The target was a DUF3768 domain-containing protein.

Target sequence: MRTLNDQLRQTGAGGRMVLTAGVAALPANEIGAILLAIADFDAFDGNNDPYDTHDCALLYVGDRQLLWKIDYYDRALMHLSPDASDPAVTIRVMTVMLPEEY

Starting nanobody, numbered sequentially rather than by an antibody scheme: EVQLVESGGGLVQPGGSLTLSCAASGFSISNAFMAWYRQAPGKKRELVAGIDADGGTIYMDSVKGRFTISRDNAKNSVYLQMNSLRAEDTAVYYCAAADYSDDIRKYWGQGTLVTVSS

All structures and binding outcomes below were computed, not measured, and experiments might show otherwise.

## Variant 1

Binder Ala98, in CDR3, lay against the target's helical Leu35 and Leu36 and was changed to Val. By prediction, Ala98 to Val probably improved binding, and this variant became the baseline. Valine met the same leucines, while binder Lys106 lost contact with target Leu36. The branched side chain presumably filled this hydrophobic space better than a methyl group.

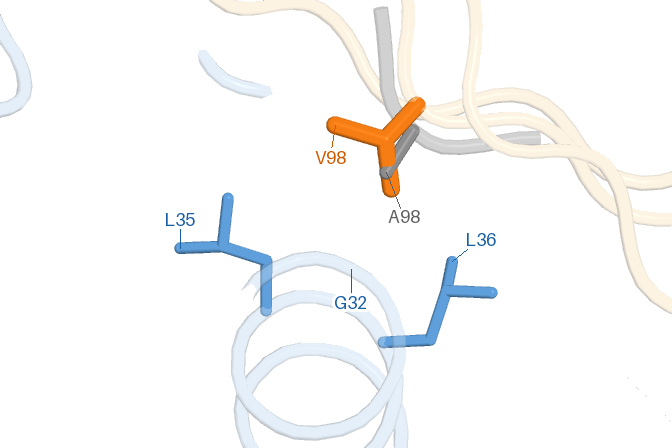
Binder Ala98 to Val, with the old side chain gray, the new one orange, and target Gly32, Leu35 and Leu36 blue. Here and below, any dashes link polar atoms that lie close in one sampled model; some don't hold up in repeat predictions, and the text doesn't count them.

## Variant 2

The binder changes were Phe33 to Ala and Ala35 to Val in CDR1, and Ala97 to Gly in CDR3. Phe33 had covered target Asn29, Gly32, Ala33 and Leu36, whereas both alanines only grazed Leu36. With these in place, the binder was predicted to fall far short of the baseline, which was retained. No reliable binding pose emerged. Losing the aromatic cover over the helix was a plausible cause, but no change was tested alone.

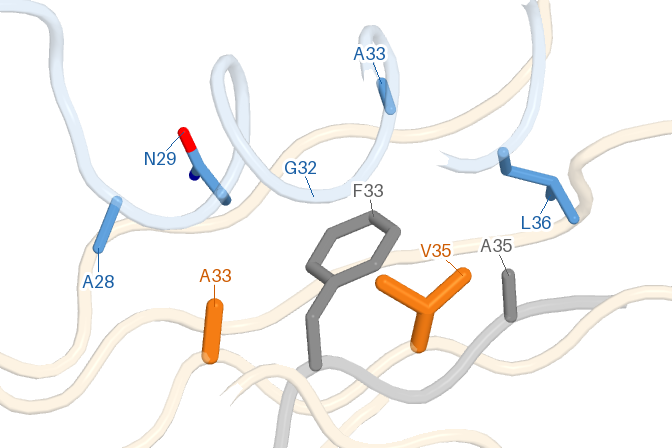
Binder Phe33 to Ala and Ala35 to Val, near target Asn29, Gly32, Ala33 and Leu36.

## Variant 3

CDR3 received Tyr100 to Phe, Ile104 to Phe and Arg105 to Lys. On the target, the tyrosine had touched Leu35, the isoleucine Met17 and Leu35, and the arginine Gly12 and Ala13, with a hydrogen bond to the Gly12 backbone. Here the changes raised predicted binding, and all were carried forward.

Phe100 lay against target Ala28, Ile31 and Gly32, Phe104 additionally reached target Leu19, and Lys105 kept the packing without the hydrogen bond. Binder Lys106 and Trp108 gained contact with target Leu36, though the lysine lost target Met17 and its bonds to the Arg9 and Leu35 backbones. Better nonpolar packing may have outweighed the lost bonds.

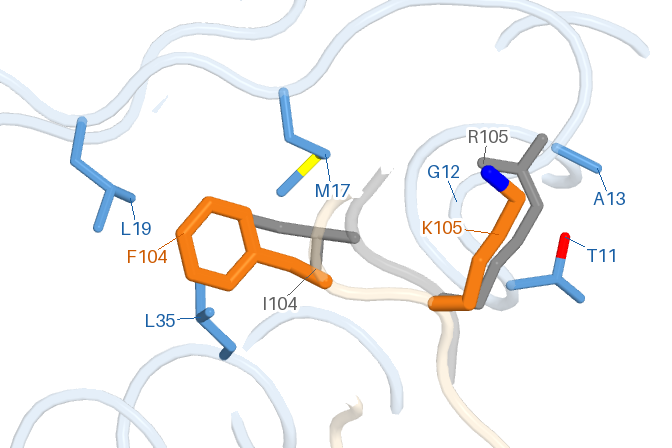
Binder Ile104 to Phe and Arg105 to Lys, near target Gly12, Ala13, Met17, Leu19 and Leu35.

## Variant 4

Binder Phe100, which rested on target Ala28, Ile31 and Gly32, was returned to Tyr. This change sent predicted binding down relative to the baseline and was dropped. Tyrosine hydrogen-bonded to the backbone of target Ala28 and Gly32 but packed only against Gly32. In this setting, polar bonds apparently did not repay the lost nonpolar contact.

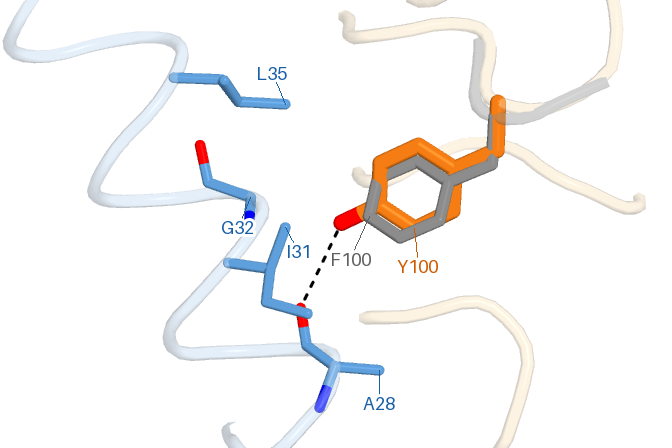
Binder Phe100 to Tyr, beside target Ala28, Ile31, Gly32 and Leu35.

## Variant 5

Binder Phe104, in contact with target Met17, Leu19 and Leu35, was returned to Ile. The predicted outcome was a strongly destabilized complex, so the baseline stood. Isoleucine reached the same residues, while binder Phe100 shifted from target Ala28 and Gly32 toward Leu35, and hydrogen bonds to target Arg9 and Gly12 returned. The ring may have filled the site better in this background, although the contacts did not explain so large a loss.

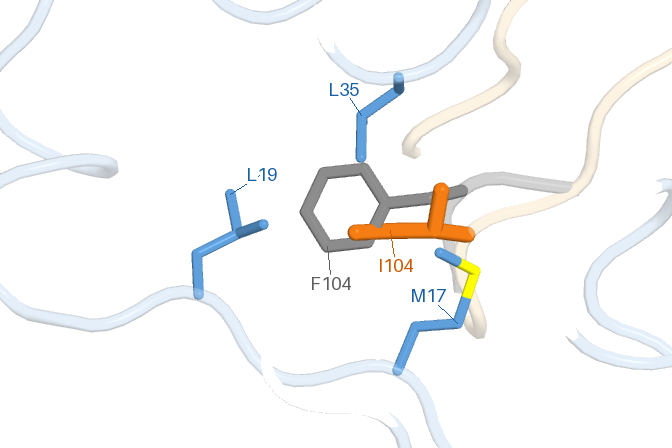
Binder Phe104 to Ile, beside target Met17, Leu19 and Leu35.

## Variant 6

Thr57 to Pro, in CDR2, was combined with Phe100 to Tyr and Phe104 to Ile. The Thr57 backbone had bonded to target Asn29, Phe100 had touched target Ala28, Ile31 and Gly32, and Phe104 target Met17, Leu19 and Leu35. The consequence was much worse computed binding, and the baseline was kept. Pro57 preserved the backbone bond, Tyr100 bonded to target Gly32 and met Leu35, and Ile104 missed target Leu19. Both CDR3 changes had been unfavorable alone, so proline need not have contributed.

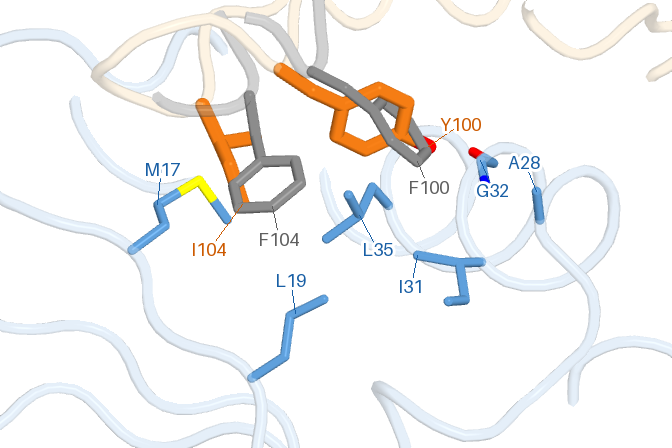
Binder Phe104 to Ile and Phe100 to Tyr, near target Met17, Leu19, Gly32 and Leu35.

## Variant 7

Thr57 to Pro and Phe104 to Ile were joined by Lys106 to Leu in CDR3. Thr57 and Phe104 had the baseline contacts just described, while Lys106 touched target Thr11, Leu35, Leu36 and Ala39 and bonded backbone to backbone with Thr11. According to the predictions, these changes probably improved binding, and the variant became the baseline.

Leu106 kept that bond and lay against target Thr11, Met17 and Leu36. Ile104 met target Met17 and Leu35, and binder Phe100 moved onto Leu35 as well. Binder Gly56 joined Pro57 in bonding to target Asn29. Since Ile104 alone had been costly, replacing a charged lysine with leucine among nonpolar residues was the likeliest benefit, though it was not isolated.

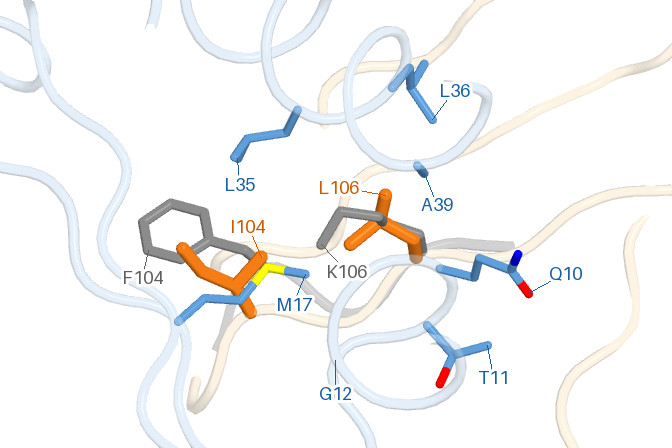
Binder Lys106 to Leu and Phe104 to Ile, near target Thr11, Met17, Leu35 and Leu36.

## Variant 8

The binder received Gly56 to His and Ile58 to His in CDR2, plus Leu106 to Trp. Gly56 and Ile58 had engaged target Asn29, and Leu106 target Thr11, Met17 and Leu36. With these in place, the binder greatly underperformed the baseline in the predictions and was set aside. Trp106 spread across target Arg9 to Gly12, Met17, Leu36 and Ala39 but lost the Thr11 backbone bond. The histidines made little or no contact, and binder Asp52 and Pro57 lost their bonds to target Asn29. The bulky indole may have pushed the binder out of register.

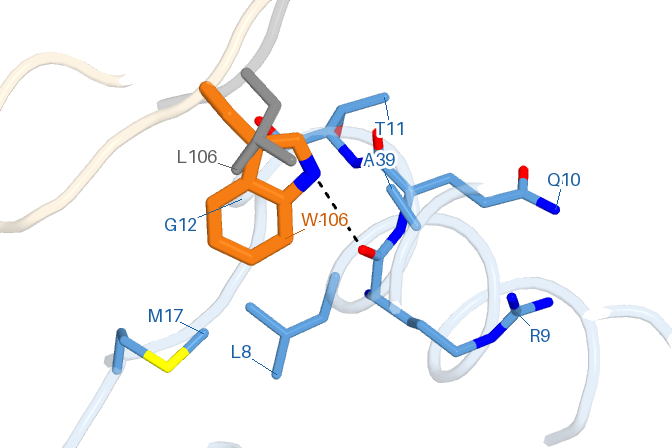
Binder Leu106 to Trp, beside target Arg9, Gln10, Thr11, Gly12, Met17 and Ala39.

## Variant 9

Binder Gly56, whose backbone bonded to target Asn29, was changed to Tyr. Here the change kept predicted binding steady and was not adopted. Tyrosine only brushed target Asn29, suggesting that the lost bond mattered little and that this position had room for a large side chain.

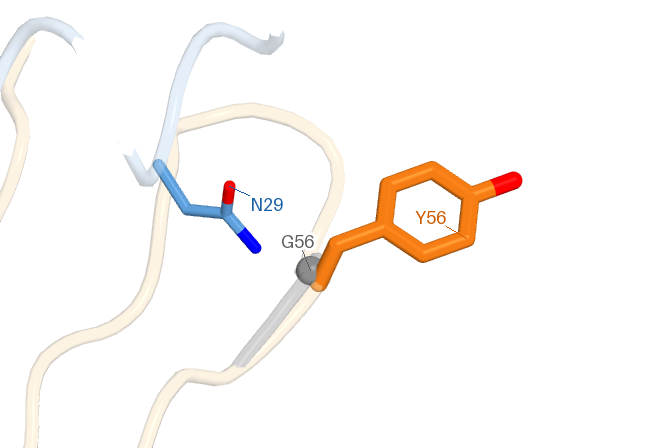
Binder Gly56 to Tyr, beside target Asn29.

## Variant 10

Binder Val98, seated on target Leu35 and Leu36, was changed to Leu. Modelled binding went sharply down against the baseline, so valine stayed. Leucine additionally reached target Gly32, but binder Arg45 and Trp108 lost their packing against target Asp40 and Leu36, respectively, and Gly56 lost its bond to target Asn29. The longer side chain probably overfilled the space and propped the surfaces apart.

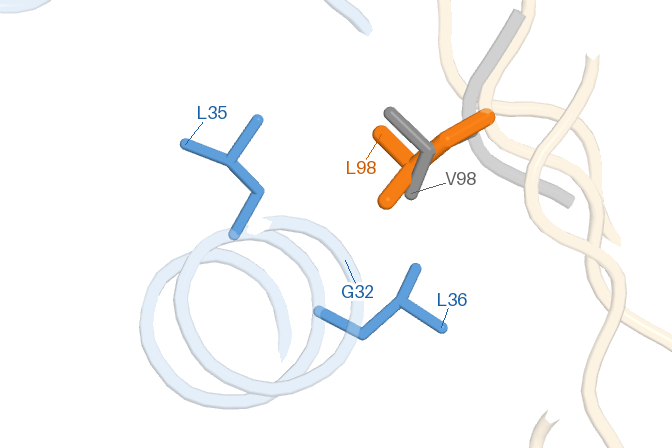
Binder Val98 to Leu, beside target Gly32, Leu35 and Leu36.

## Variant 11

The binder changes were Phe33 to Ile, Asp52 to Ser in CDR2, and Val98 to Leu. Phe33 had covered the target helix between Asn29 and Leu36, Asp52 had touched target Ala28 and bonded to the Asn29 backbone, and Val98 had met target Leu35 and Leu36. The computed outcome was severe destabilization, with no dependable pose, and the variant was discarded. Leu98 might have sufficed to cause this, leaving the other effects unresolved.

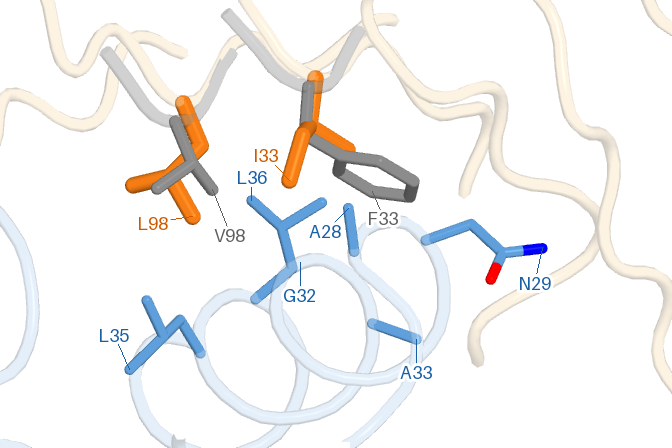
Binder Phe33 to Ile and Val98 to Leu, near target Asn29, Gly32, Ala33, Leu35 and Leu36.

## Variant 12

The binder received Gly56 to Asn, Phe100 to Tyr and Lys105 to Arg. Gly56 had bonded to target Asn29, Phe100 had touched target Ile31 and Leu35, and Lys105 had touched and bonded to target Gly12. As for the consequences, predicted binding held, and the baseline remained. Asn56 scarcely reached target Asn29, Tyr100 kept only target Leu35, and Arg105 reproduced the lysine's contacts. Tyrosine was perhaps better tolerated than in variant 4 because the ring had already left target Ala28 and Gly32.

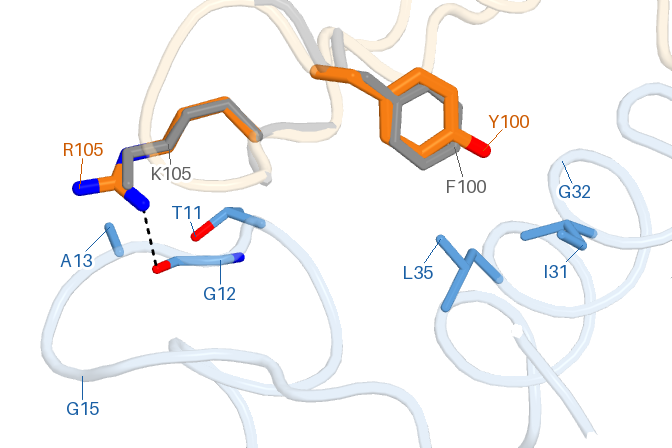
Binder Lys105 to Arg and Phe100 to Tyr, near target Gly12, Ile31 and Leu35.

## Variant 13

The binder changes were Ile58 to Asn, Ile104 to Phe and Leu106 to Lys. Ile58 had touched target Asn29, Ile104 target Met17 and Leu35, and Leu106 target Thr11, Met17 and Leu36. As modelled, the set probably impaired binding, and it was not kept. Asn58 bonded to target Asn29, but binder Asp52 and Pro57 no longer did. Phe104 added target Leu19, while Lys106 lost Met17 and gained Gln10, Leu35 and Ala39 on the target. The returning charge or the rearranged CDR2 bonds could have been responsible.

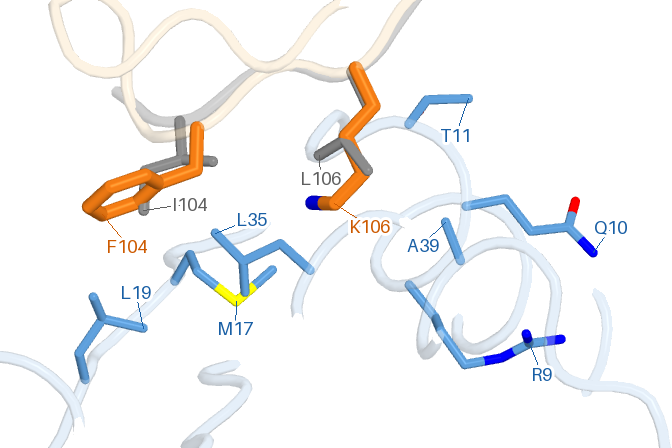
Binder Leu106 to Lys and Ile104 to Phe, near target Thr11, Met17, Leu19 and Leu35.

## Variant 14

The binder received Phe33 to Ser, Val98 to Tyr and Leu106 to Asn. All the old residues had converged on target Leu36 and its surroundings. With these changes in place, the binder was expected to perform far below the baseline, which stood. It could not be placed reliably on the target. Polar groups at binder positions 33 and 106 and crowding at 98 were all plausible causes.

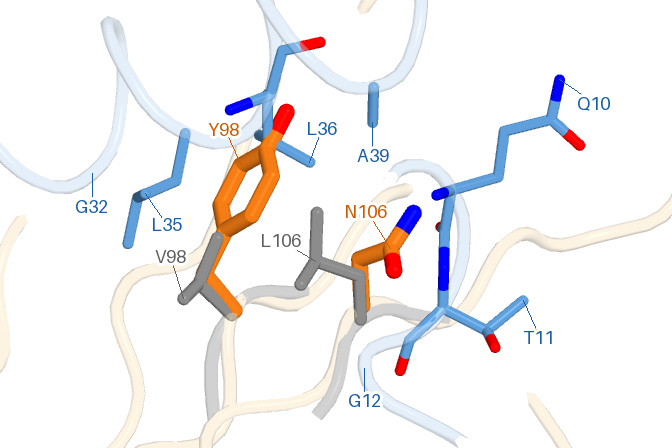
Binder Leu106 to Asn and Val98 to Tyr, with the variant laid onto the earlier design's pose, near target Thr11, Leu35 and Leu36.

## Variant 15

Binder Ile58, which leaned on target Asn29, was changed to Val. Here computed binding stayed level, and isoleucine was retained. The shorter valine made only marginal contact with target Asn29, implying that packing against this polar residue contributed little.

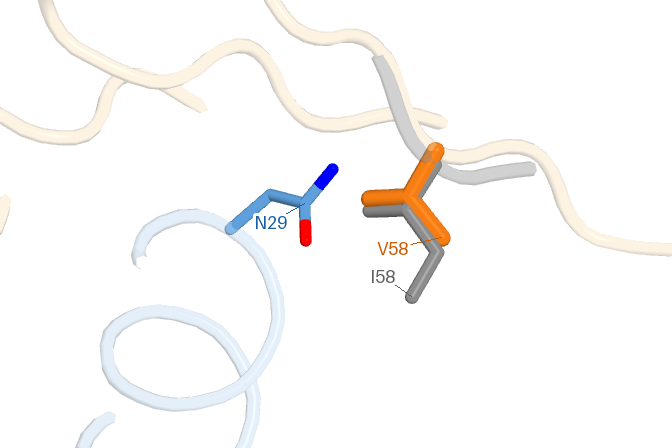
Binder Ile58 to Val, beside target Asn29.

## Variant 16

Binder Gly56, with its backbone bond to target Asn29, was changed to Asn alone. Predicted binding was flat against the baseline, which was kept. Like tyrosine, asparagine gave up the bond and merely skimmed target Asn29, again suggesting a permissive position.

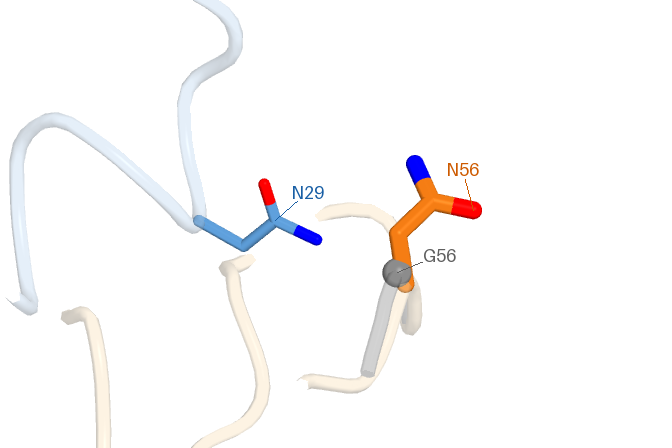
Binder Gly56 to Asn, beside target Asn29.

## Variant 17

Gly56 to His was combined with Ala96 to Glu and Ile104 to Leu in CDR3. Gly56 had bonded to target Asn29, Ala96 had touched target Leu36, and Ile104 target Met17 and Leu35. The predicted outcome was a much less stable complex, and the baseline stood. Neither His56 nor Glu96 held a lasting contact, Leu104 exchanged target Leu35 for Leu19, and binder Arg45 stopped packing against target Asp40. A carboxylate near target Leu36 was a likely liability, although the altered shape at binder position 104 could also have mattered.

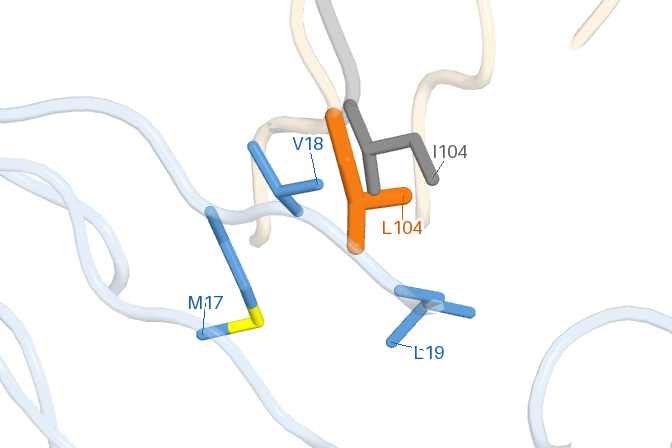
Binder Ile104 to Leu, with the old binder laid onto the new pose, near target Met17, Val18 and Leu19.

## Overall result

Variant 7 was the best design, with a confidently modelled interface and far better predicted binding than the start. It carried Thr57 to Pro, Ala98 to Val, Tyr100 to Phe, Arg105 to Lys and Lys106 to Leu.

Final sequence: EVQLVESGGGLVQPGGSLTLSCAASGFSISNAFMAWYRQAPGKKRELVAGIDADGGPIYMDSVKGRFTISRDNAKNSVYLQMNSLRAEDTAVYYCAAVDFSDDIKLYWGQGTLVTVSS

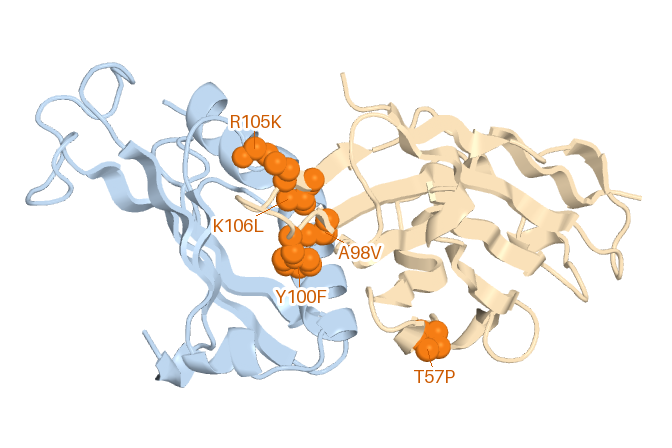
The whole final complex, with the target pale blue, the binder pale orange, and side chains differing from the start as orange spheres.

The predictions favored closely fitted nonpolar side chains around target Met17, Leu35 and Leu36. Binder position 98 preferred valine to both alanine and leucine. Leucine at 106 belonged to the best combination, and Phe33 was present in every reliably placed design, though neither was tested alone. Phenylalanine was favored at 100 and 104 in the Lys106 background. Alongside Pro57 and Leu106, however, Ile104 served well and Tyr100 appeared tolerable; Phe104 was never paired with Leu106.

Around this core, the favored design kept hydrogen bonds from binder Asp52 and Pro57 to target Asn29, backbone pairing of Leu106 with target Thr11, and salt bridges from framework Lys44 and Arg45 to target Asp42 and Asp40. Binder position 56 accepted Tyr or Asn, 58 accepted Val, and 105 appeared to accept either Lys or Arg. The predictions argued against extra bulk at 98 and, on the weaker evidence of combined changes, against shrinking Phe33, charging position 96, or placing bulky or polar residues at 106.